Mutating an antibody Fv against DNA polymerase III subunit psi

The target, bacterial DNA polymerase III subunit psi (residues unprefixed): MLTPEIKTNLILKEIGIKRYSLRTNSDQSLQKKLHLYQKGNILALLENPFRDFNDQYKDLLRAIISSTNLDKGKEINKTITYCSNNELVEEIKDFEKLKLIIFFGKNSFEYNLDCPFIKAPSLNNLANDKNLKKNLWLDIKQNLKID

The starting Fv (heavy chain H: and light chain L:, each numbered sequentially): VH: EVQLVQSGAEVKKPGASVKVSCKASGYLDFFYSFYWVRQAPGQGLEWIGEIKGVEGAANFNEKFKSRATLTVDTSTSTAYLELSSLRSEDTAVYYCARNPYLSYWGQGTLVTVSS VL: DIQMTQSPSSLSASVGDRVTITCKASQNVGDDLAWFQQKPGKAPKGLIYSASSLQSGVPSRFSGSGSGTDFTLTISSLQPEDFATYYCQQSYDLPGTFGQGTKVEIK

Structure prediction before any mutation:
Amino acid sequence: MLTPEIKTNLILKEIGIKRYSLRTNSDQSLQKKLHLYQKGNILALLENPFRDFNDQYKDLLRAIISSTNLDKGKEINKTITYCSNNELVEEIKDFEKLKLIIFFGKNSFEYNLDCPFIKAPSLNNLANDKNLKKNLWLDIKQNLKID
Amino acid sequence: EVQLVQSGAEVKKPGASVKVSCKASGYLDFFYSFYWVRQAPGQGLEWIGEIKGVEGAANFNEKFKSRATLTVDTSTSTAYLELSSLRSEDTAVYYCARNPYLSYWGQGTLVTVSS
Amino acid sequence: DIQMTQSPSSLSASVGDRVTITCKASQNVGDDLAWFQQKPGKAPKGLIYSASSLQSGVPSRFSGSGSGTDFTLTISSLQPEDFATYYCQQSYDLPGTFGQGTKVEIK
């Protein structure tokens, strides 16, 4: 008994989508997830979806973004899957009118972006350490060229 | 949980000044701002101004700019609103609030201005 | 200053009713609109931010919609604790003006 989805997969396999399917399966096994939160001109890159954070971390992220005065506009949540830094960069480039990108958590990004990019501690670490918050605030000021 | 505790009610004569305090419990944070909103008896809400909790930079409703002073004492996590040259129409409950999106409010401070 | 006009000024409703409150801005405020609930003798409580985003701990029966100049707060099934005055506020430009309020009363 074959469902439409199983029949479709069998047809794609027969006509040579094996290469695409194998590449997709390999990509899925090596793929990374990143959760994007945009508010206005600020894009936050998160290791967990925004809605899965407790209230303390949600409030902290919202406060960080609102402190820039660049938070007017859309609120967008998106989860992306990527295999390479180039794919990640292309996903980020689809976002319009960005003035600052902040990655919260452990990251290994080594690439150029047209937009200022900050590597920040996780929201958990920030919430528990005043010096980490101070350092992030100074980094934001410098990258946005605020006195 | 964040709590904002305000100073007690005040009775003032016209021409005097009042200073209302707002003590924040919980987290010290470089990203938080304090907001001040008032409500005259039987009336709606009126935005007065805001102040950044660490930097002390303030923005005012132009209506109050010449008479209002906003300060923050970071050592005590306390924000202050001082309103000078009081008039009877300044009789109101004065609220402090905090970002993000005014999600935390103090209990309010009644200021009565009468001769 | 951006003027915020709420409609209606008051309404009477029964528990279980669907309640709709509107807010109109005198100019485009994008999505920078919030909704607050206030009970007598109490401070306001945030319900909705950014036009449609629910504040933490707010019941899902509350929802917000709209963009630009026309905004709506909806309570899908009114509960006894929802009898209060509701305010909208724009945060697009200084000063962050509030609407005049809408009182929701027991019918």
């Amino acid at each position: 008994m074959l469902t439409p989805e199983i029949k479709t997969n069998l047809i794609l396999k027969e006509i040579g989508i094996k290469r695409y399917s194998l590449r997709t399966n390999s990509d899925q096994s090596l793929q990374k997830k990143l959760h994007l939160y945009q508010k206005g001109n600020i894009l936050a890159l998160l290791e967990n979806p925004f809605r899965d954070f407790n209230d303390q971390y949600k409030d902290l992220l919202r406060a960080i973004i609102s402190s820039t005065n660049l938070d007017k506009g859309k609120e967008i949540n998106k989860t992306i899957t990527y295999c390479s830094n180039n794919e990640l960069v292309e996903e980020i480039k689809d976002f319009e009118k960005l003035k600052l990108i902040i990655f919260f958590g452990k990251n290994s990004f080594e690439y150029n972006l047209d937009c200022p990019f900050i590597k920040a501690p996780s929201l958990n670490n920030l919430a528990n350490d005043k010096n980490l918050k101070k350092n992030l605030w100074l980094d934001i000021k410098q990258n946005l060229k605020i006195d | 949980e964040v709590q904002l505790v305000q100073s007690g009610a005040e009775v003032k004569k016209p021409g005097a000044s009042v200073k209302v305090s707002c003590k924040a419990s919980g987290y010290l944070d470089f990203f938080y701002s304090f907001y001040w909103v008032r409500q005259a008896p039987g009336q709606g809400l009126e935005w007065i101004g805001e102040i950044k909790g660490v930097e002390g930079a303030a923005n005012f409703n132009e209506k109050f700019k010449s008479r209002a002073t906003l300060t923050v004492d970071t050592s005590t996590s306390t924000a202050y609103l001082e309103l000078s040259s009081l008039r009877s129409e300044d009789t109101a409950v004065y609220y402090c609030a905090r970002n993000p999106y005014l999600s935390y409010w103090g209990q309010g401070t009644l200021v009565t201005v009468s001769s | 200053d951006i003027q915020m006009t709420q409609s209606p000024s008051s309404l009477s409703a029964s528990v279980g009713d669907r309640v709709t409150i509107t807010c109109k801005a005198s100019q485009n405020v994008g999505d920078d609109l919030a909704w607050f609930q206030q009970k007598p003798g109490k401070a306001p409580k945030g319900l909705i931010y950014s036009a449609s985003s629910l504040q933490s701990g707010v019941p899902s029966r509350f929802s917000g919609s709209g963009s630009g100049t026309d905004f709506t707060l909806t309570i899908s099934s009114l509960q006894p604790e929802d009898f209060a005055t509701y305010y909208c506020q724009q945060s697009y430009d200084l000063p962050g003006t509030f609407g005049q309020g809408t009182k929701v009363e027991i019918k």

Every structure and effect reported here was computed rather than measured.

The first variant was H:p.Asp29Asn + H:p.Phe31Asp. In CDR-H1, H:Asp29 had formed a salt bridge with Lys133, while H:Phe31 lay against Ala63, Ile64, Ser67, Lys133, Leu136 and Trp137. Interaction was predicted to be disfavoured, so the starting design remained the template, the best so far. H:Asn29 made no lasting contact and H:Asp31 touched only Ser67. A carboxylate probably suited this largely hydrophobic patch poorly, though the lost salt bridge may also have mattered.

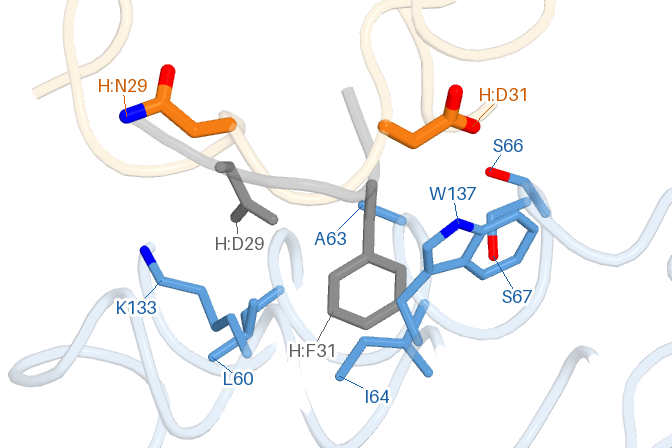
H:p.Asp29Asn + H:p.Phe31Asp, with old side chains gray, new ones orange, and target residues, including Ile64, Lys133 and Trp137, blue. Here and below, any dashes link polar atoms that lie close in one sampled model; the text counts only contacts that most of the models share.

H:p.Phe30Gln + H:p.Phe31Trp changed the same ring and its neighbour, which had touched Lys130, Lys133, Lys134 and Trp137. The modelled binder performed like the template and was not kept. H:Trp31 occupied the hydrophobic patch and reached Ile140, while H:Gln30 lost Lys134 and Trp137. Gain and loss may have cancelled.

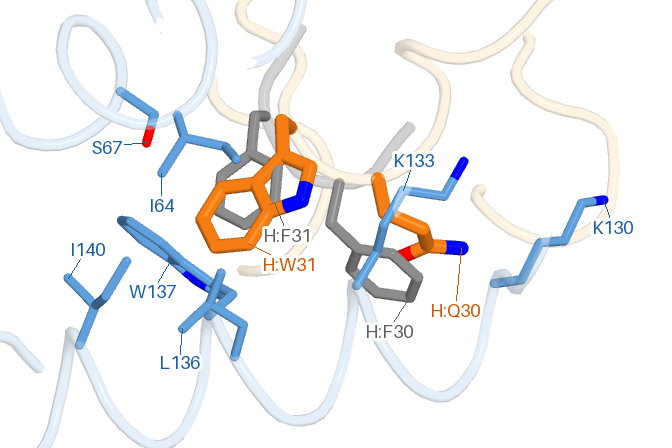
H:p.Phe30Gln + H:p.Phe31Trp with target Lys130, Lys133, Trp137 and Ile140.

H:p.Glu55Asn + L:p.Ser52Thr replaced a CDR-H2 glutamate that had touched Trp137 and paired with Lys141, and a CDR-L2 serine without stable contacts. This variant was predicted to bind more strongly and became the template. H:Asn55 only grazed Trp137 and Asp147, and L:Thr52 brushed Lys74. The benefit was perhaps indirect, as H:Arg98 gained a salt bridge to Asp59 and H:Tyr101 a hydrogen bond to Glu75.

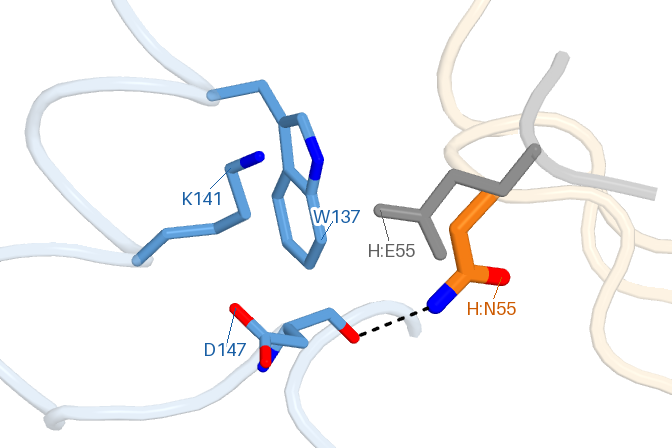
H:p.Glu55Asn with target Trp137, Lys141 and Asp147.

H:p.Phe31Glu + L:p.Thr52Trp altered the ring in the hydrophobic patch and the threonine beside Lys74. The pair appeared to impair predicted binding severely. H:Glu31 touched Leu60 and formed a salt bridge with Lys133 but abandoned Ala63, Ile64, Leu136 and Trp137, while L:Trp52 merely skimmed Glu75. An ion pair probably could not replace the nonpolar packing.

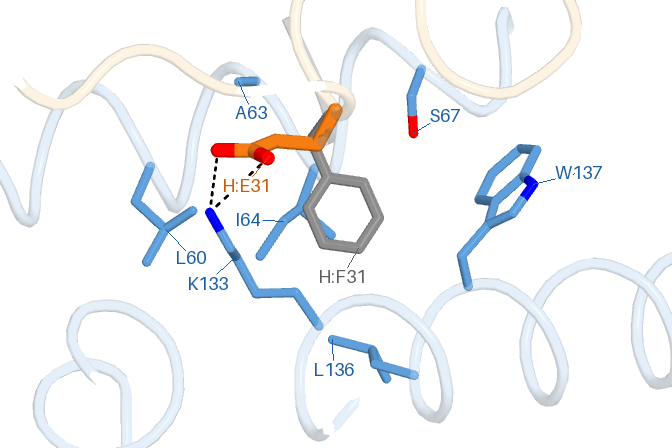
H:p.Phe31Glu with target Leu60, Ile64, Lys133 and Trp137.

H:p.Phe30Val + H:p.Phe31Met removed both rings that had rested on Lys133 and Trp137. When introduced, these mutations greatly weakened modelled binding. H:Val30 retained only Lys134, whereas H:Met31 held most of the patch but lost Ala63. Hydrophobicity alone seemed insufficient, suggesting that aromatic size and shape mattered at one or both positions.

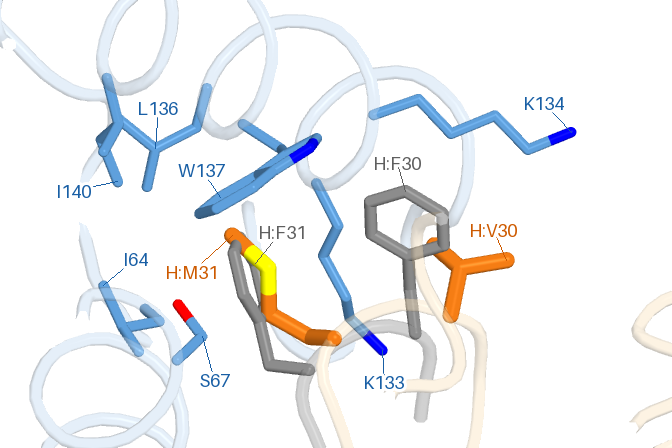
H:p.Phe30Val + H:p.Phe31Met with target Ile64, Lys133, Lys134 and Trp137.

In H:p.Lys52Pro + L:p.Tyr49Arg, the lysine had hydrogen-bonded to Asn69, and the framework tyrosine to Arg62 and Glu75. The complex was predicted to be less tight than the template's. H:Pro52 met Ser67 and L:Arg49 paired with Asp55 and Asp59, but the binder shifted and H:Arg98 lost Asp59. The new salt bridges apparently did not repay the disruption.

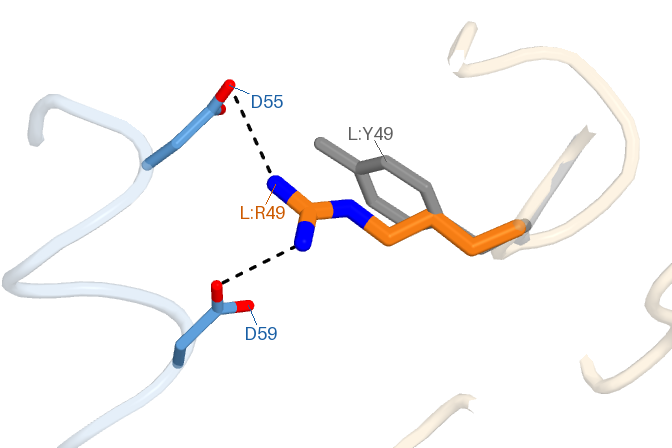
L:p.Tyr49Arg with target Asp55 and Asp59, the old binder overlaid on the new pose.

H:p.Tyr32Asp + L:p.Gly30Tyr exchanged a tyrosine that had contacted Asp59, Leu60 and Ala63, and a CDR-L1 glycine with no regular partner. Interaction was predicted to be favoured, and this variant became the template. H:Asp32 made no lasting contact, but L:Tyr30 lay against Gly73 and neighbouring L:Asp31 hydrogen-bonded to the Glu75 backbone. A better-seated CDR-L1 may have outweighed the lost contacts, although neither mutation was tested alone.

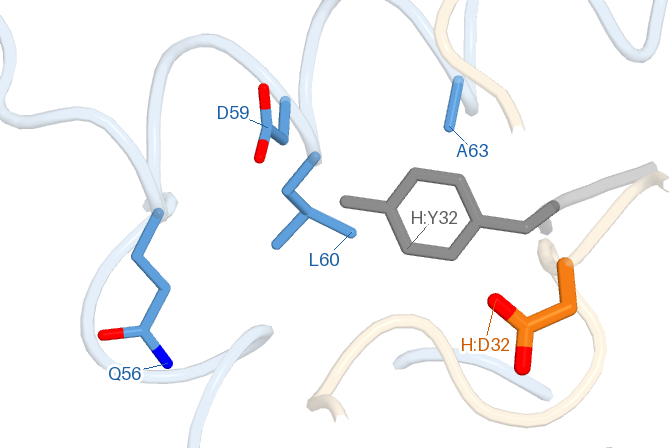
H:p.Tyr32Asp with target Gln56, Asp59, Leu60 and Ala63.

L:p.Ser50Gly + L:p.Ser91Arg changed two serines, the first hydrogen-bonded to Glu75 and the second, through its backbone, to Lys72. The modelled binder fell far short of the template. L:Gly50 let go of Glu75, and L:Arg91 scarcely reached Lys72. Glycine lacked the hydroxyl, and arginine was plausibly too bulky or too positive beside a lysine.

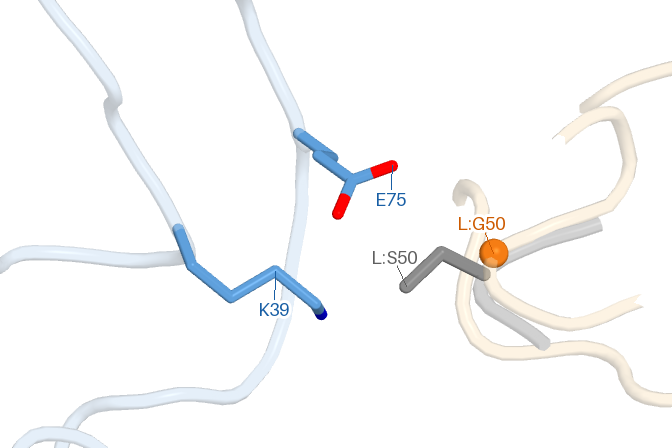
L:p.Ser50Gly with target Lys39 and Glu75.

H:p.Tyr104Pro + L:p.Tyr92Gly replaced a CDR-H3 tyrosine that had packed against and hydrogen-bonded to Asp59, and a CDR-L3 tyrosine resting on Lys72. The variant was expected to bind less strongly. H:Pro104 lost Asp59 and L:Gly92 only brushed Lys72, probably because neither had the reach of an aromatic ring.

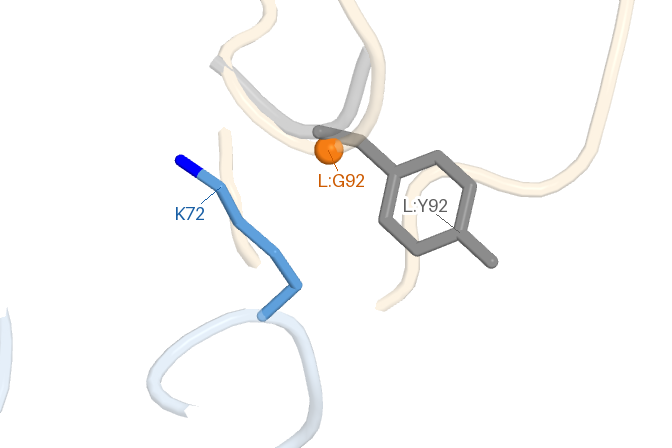
L:p.Tyr92Gly with target Lys72.

L:p.Tyr49Leu + L:p.Ser50Gly altered neighbours that had contacted Arg62 and Glu75, respectively. The pair appeared to impair computed binding. Both contacts became marginal, and L:Ser53 also lost its hydrogen bond to Glu75. The smaller residues presumably left this charged surface short of polar partners.

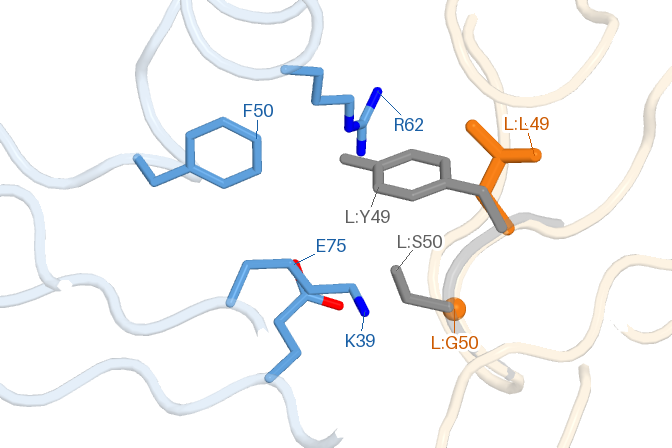
L:p.Tyr49Leu + L:p.Ser50Gly with target Lys39, Phe50, Arg62 and Glu75.

In H:p.Phe30Pro + L:p.Asp31Lys, the phenylalanine had covered Lys133, Lys134 and Trp137, while the aspartate had met Lys74 and the Glu75 backbone. Once introduced, the mutations weakened predicted binding. H:Pro30 lost Lys134 and L:Lys31 found no stable partner. Reduced packing, repulsion from Lys74 or both could have been responsible.

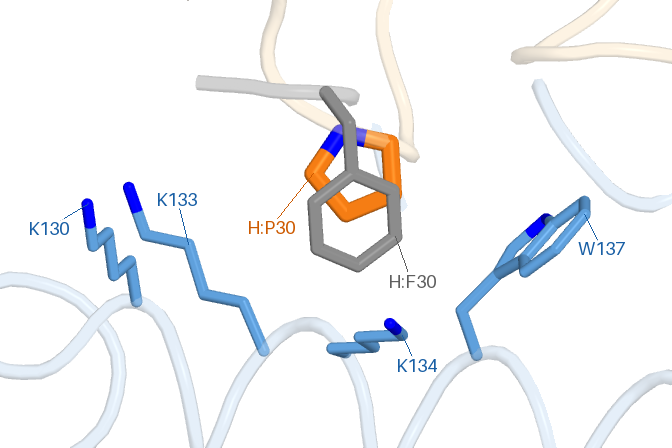
H:p.Phe30Pro with target Lys130, Lys133, Lys134 and Trp137.

L:p.Asp32Gln + L:p.Ser91Tyr changed an aspartate that had paired with Lys39 and contacted Lys72 and Gly73, along with the serine bonded to Lys72. The modelled complex was far less tight than the template's. L:Gln32 reduced the salt bridge to a hydrogen bond, and L:Tyr91 made no lasting contact. A large residue replacing L:Ser91 had again accompanied a large decline, suggesting limited room there.

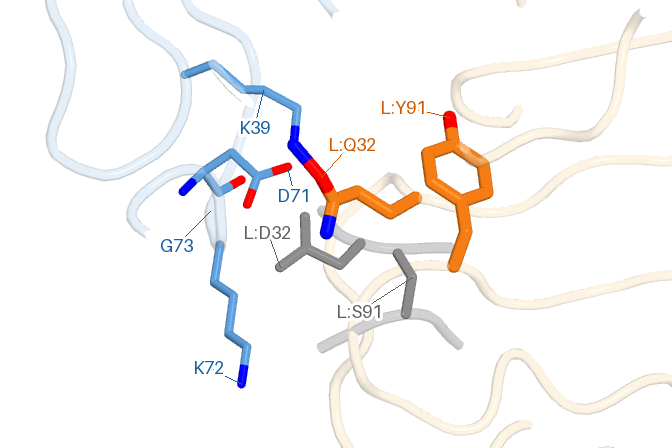
L:p.Asp32Gln + L:p.Ser91Tyr with target Lys39, Asp71, Lys72 and Gly73.

L:p.Asp31Gln + L:p.Asp32Gly removed both CDR-L1 carboxylates, which had faced Lys39 and the stretch from Lys72 to Glu75. Interaction was predicted to be essentially unaffected, and the template stayed. Neither new residue held the target, but the binder moved, and H:Tyr35 and H:Lys52 gained hydrogen bonds to Ser66. These may have compensated, so neither aspartate seemed indispensable.

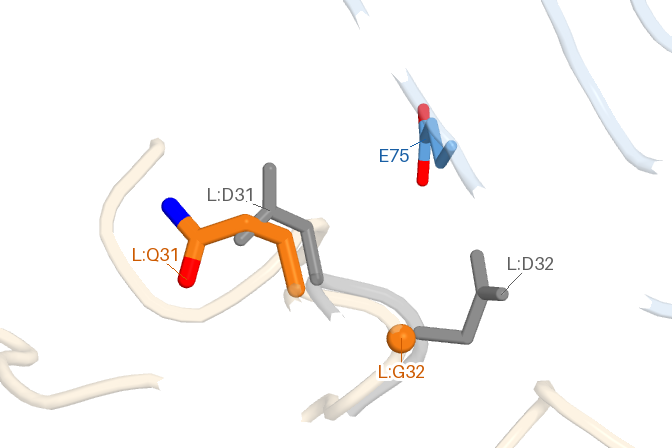
L:p.Asp31Gln + L:p.Asp32Gly with target Glu75, the old binder overlaid on the new pose.

H:p.Gly56Leu + H:p.Pro100Val replaced a CDR-H2 glycine lacking stable contacts and a CDR-H3 proline that had rested on Asp59 and Arg62. The modelled binder outperformed the template and took its place. H:Leu56 still had no regular partner, while H:Val100 met Ser66, H:Tyr101 settled against Arg62 and L:Tyr49 hydrogen-bonded to it. Removing proline's backbone constraint may have let the loop adjust; the contacts revealed no role for the leucine.

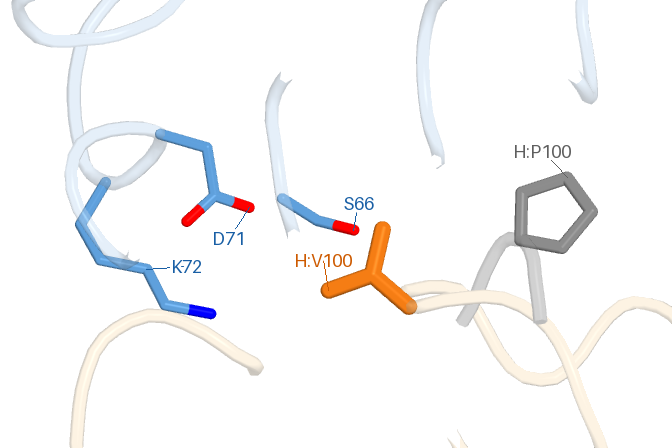
H:p.Pro100Val with target Ser66, Asp71 and Lys72, the old binder overlaid on the new pose.

H:p.Phe30Ile + L:p.Asp31Lys revisited the ring on Lys133, Lys134 and Trp137 and the aspartate beside Lys74 and Glu75. The variant was predicted to bind less strongly. H:Ile30 lost Trp137, L:Lys31 made no lasting contact, and H:Tyr27 released Gln56 and Asp59. The missing ring and the reversed charge both remained plausible causes.

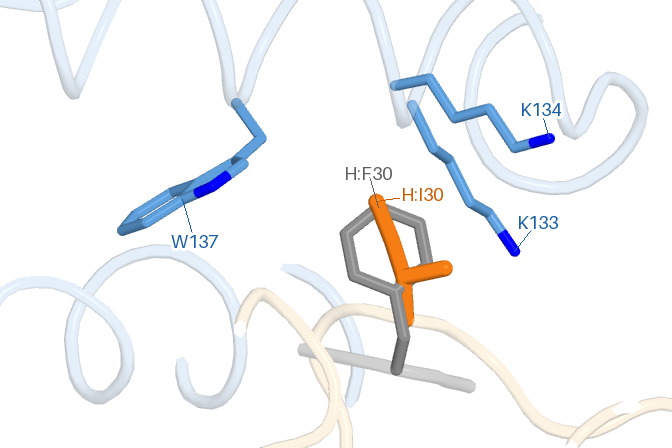
H:p.Phe30Ile with target Lys133, Lys134 and Trp137.

The best design overall carried H:p.Tyr32Asp + H:p.Glu55Asn + H:p.Gly56Leu + H:p.Pro100Val + L:p.Gly30Tyr + L:p.Ser52Thr. Its interface was modelled with confidence, and it was predicted to bind far better than the start.

Its sequence: VH: EVQLVQSGAEVKKPGASVKVSCKASGYLDFFDSFYWVRQAPGQGLEWIGEIKGVNLAANFNEKFKSRATLTVDTSTSTAYLELSSLRSEDTAVYYCARNVYLSYWGQGTLVTVSS VL: DIQMTQSPSSLSASVGDRVTITCKASQNVYDDLAWFQQKPGKAPKGLIYSATSLQSGVPSRFSGSGSGTDFTLTISSLQPEDFATYYCQQSYDLPGTFGQGTKVEIK

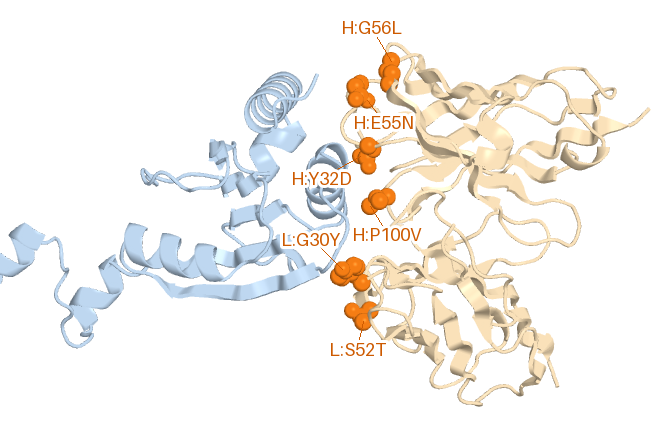
The final complex, with the target pale blue, the binder pale orange and side chains differing from the start as orange spheres.

Against this target, the predictions favoured aromatic residues at H:30 and H:31, covering the patch around Ile64, Lys133, Leu136 and Trp137. On the polar surface they favoured keeping tyrosines at H:104, L:49 and L:92, against Asp59, Arg62 and Lys72 respectively, and small serines at L:50 and L:91, beside Glu75 and Lys72. Gains came from paired mutations outside these positions, including a tyrosine at L:30 that reached Gly73 and a valine at H:100 that met Ser66. Although every mutation had a partner, the results argued against acids at H:31, lysine at L:31, glycine at L:50, bulk at L:91, and trading aromatic packing for new salt bridges.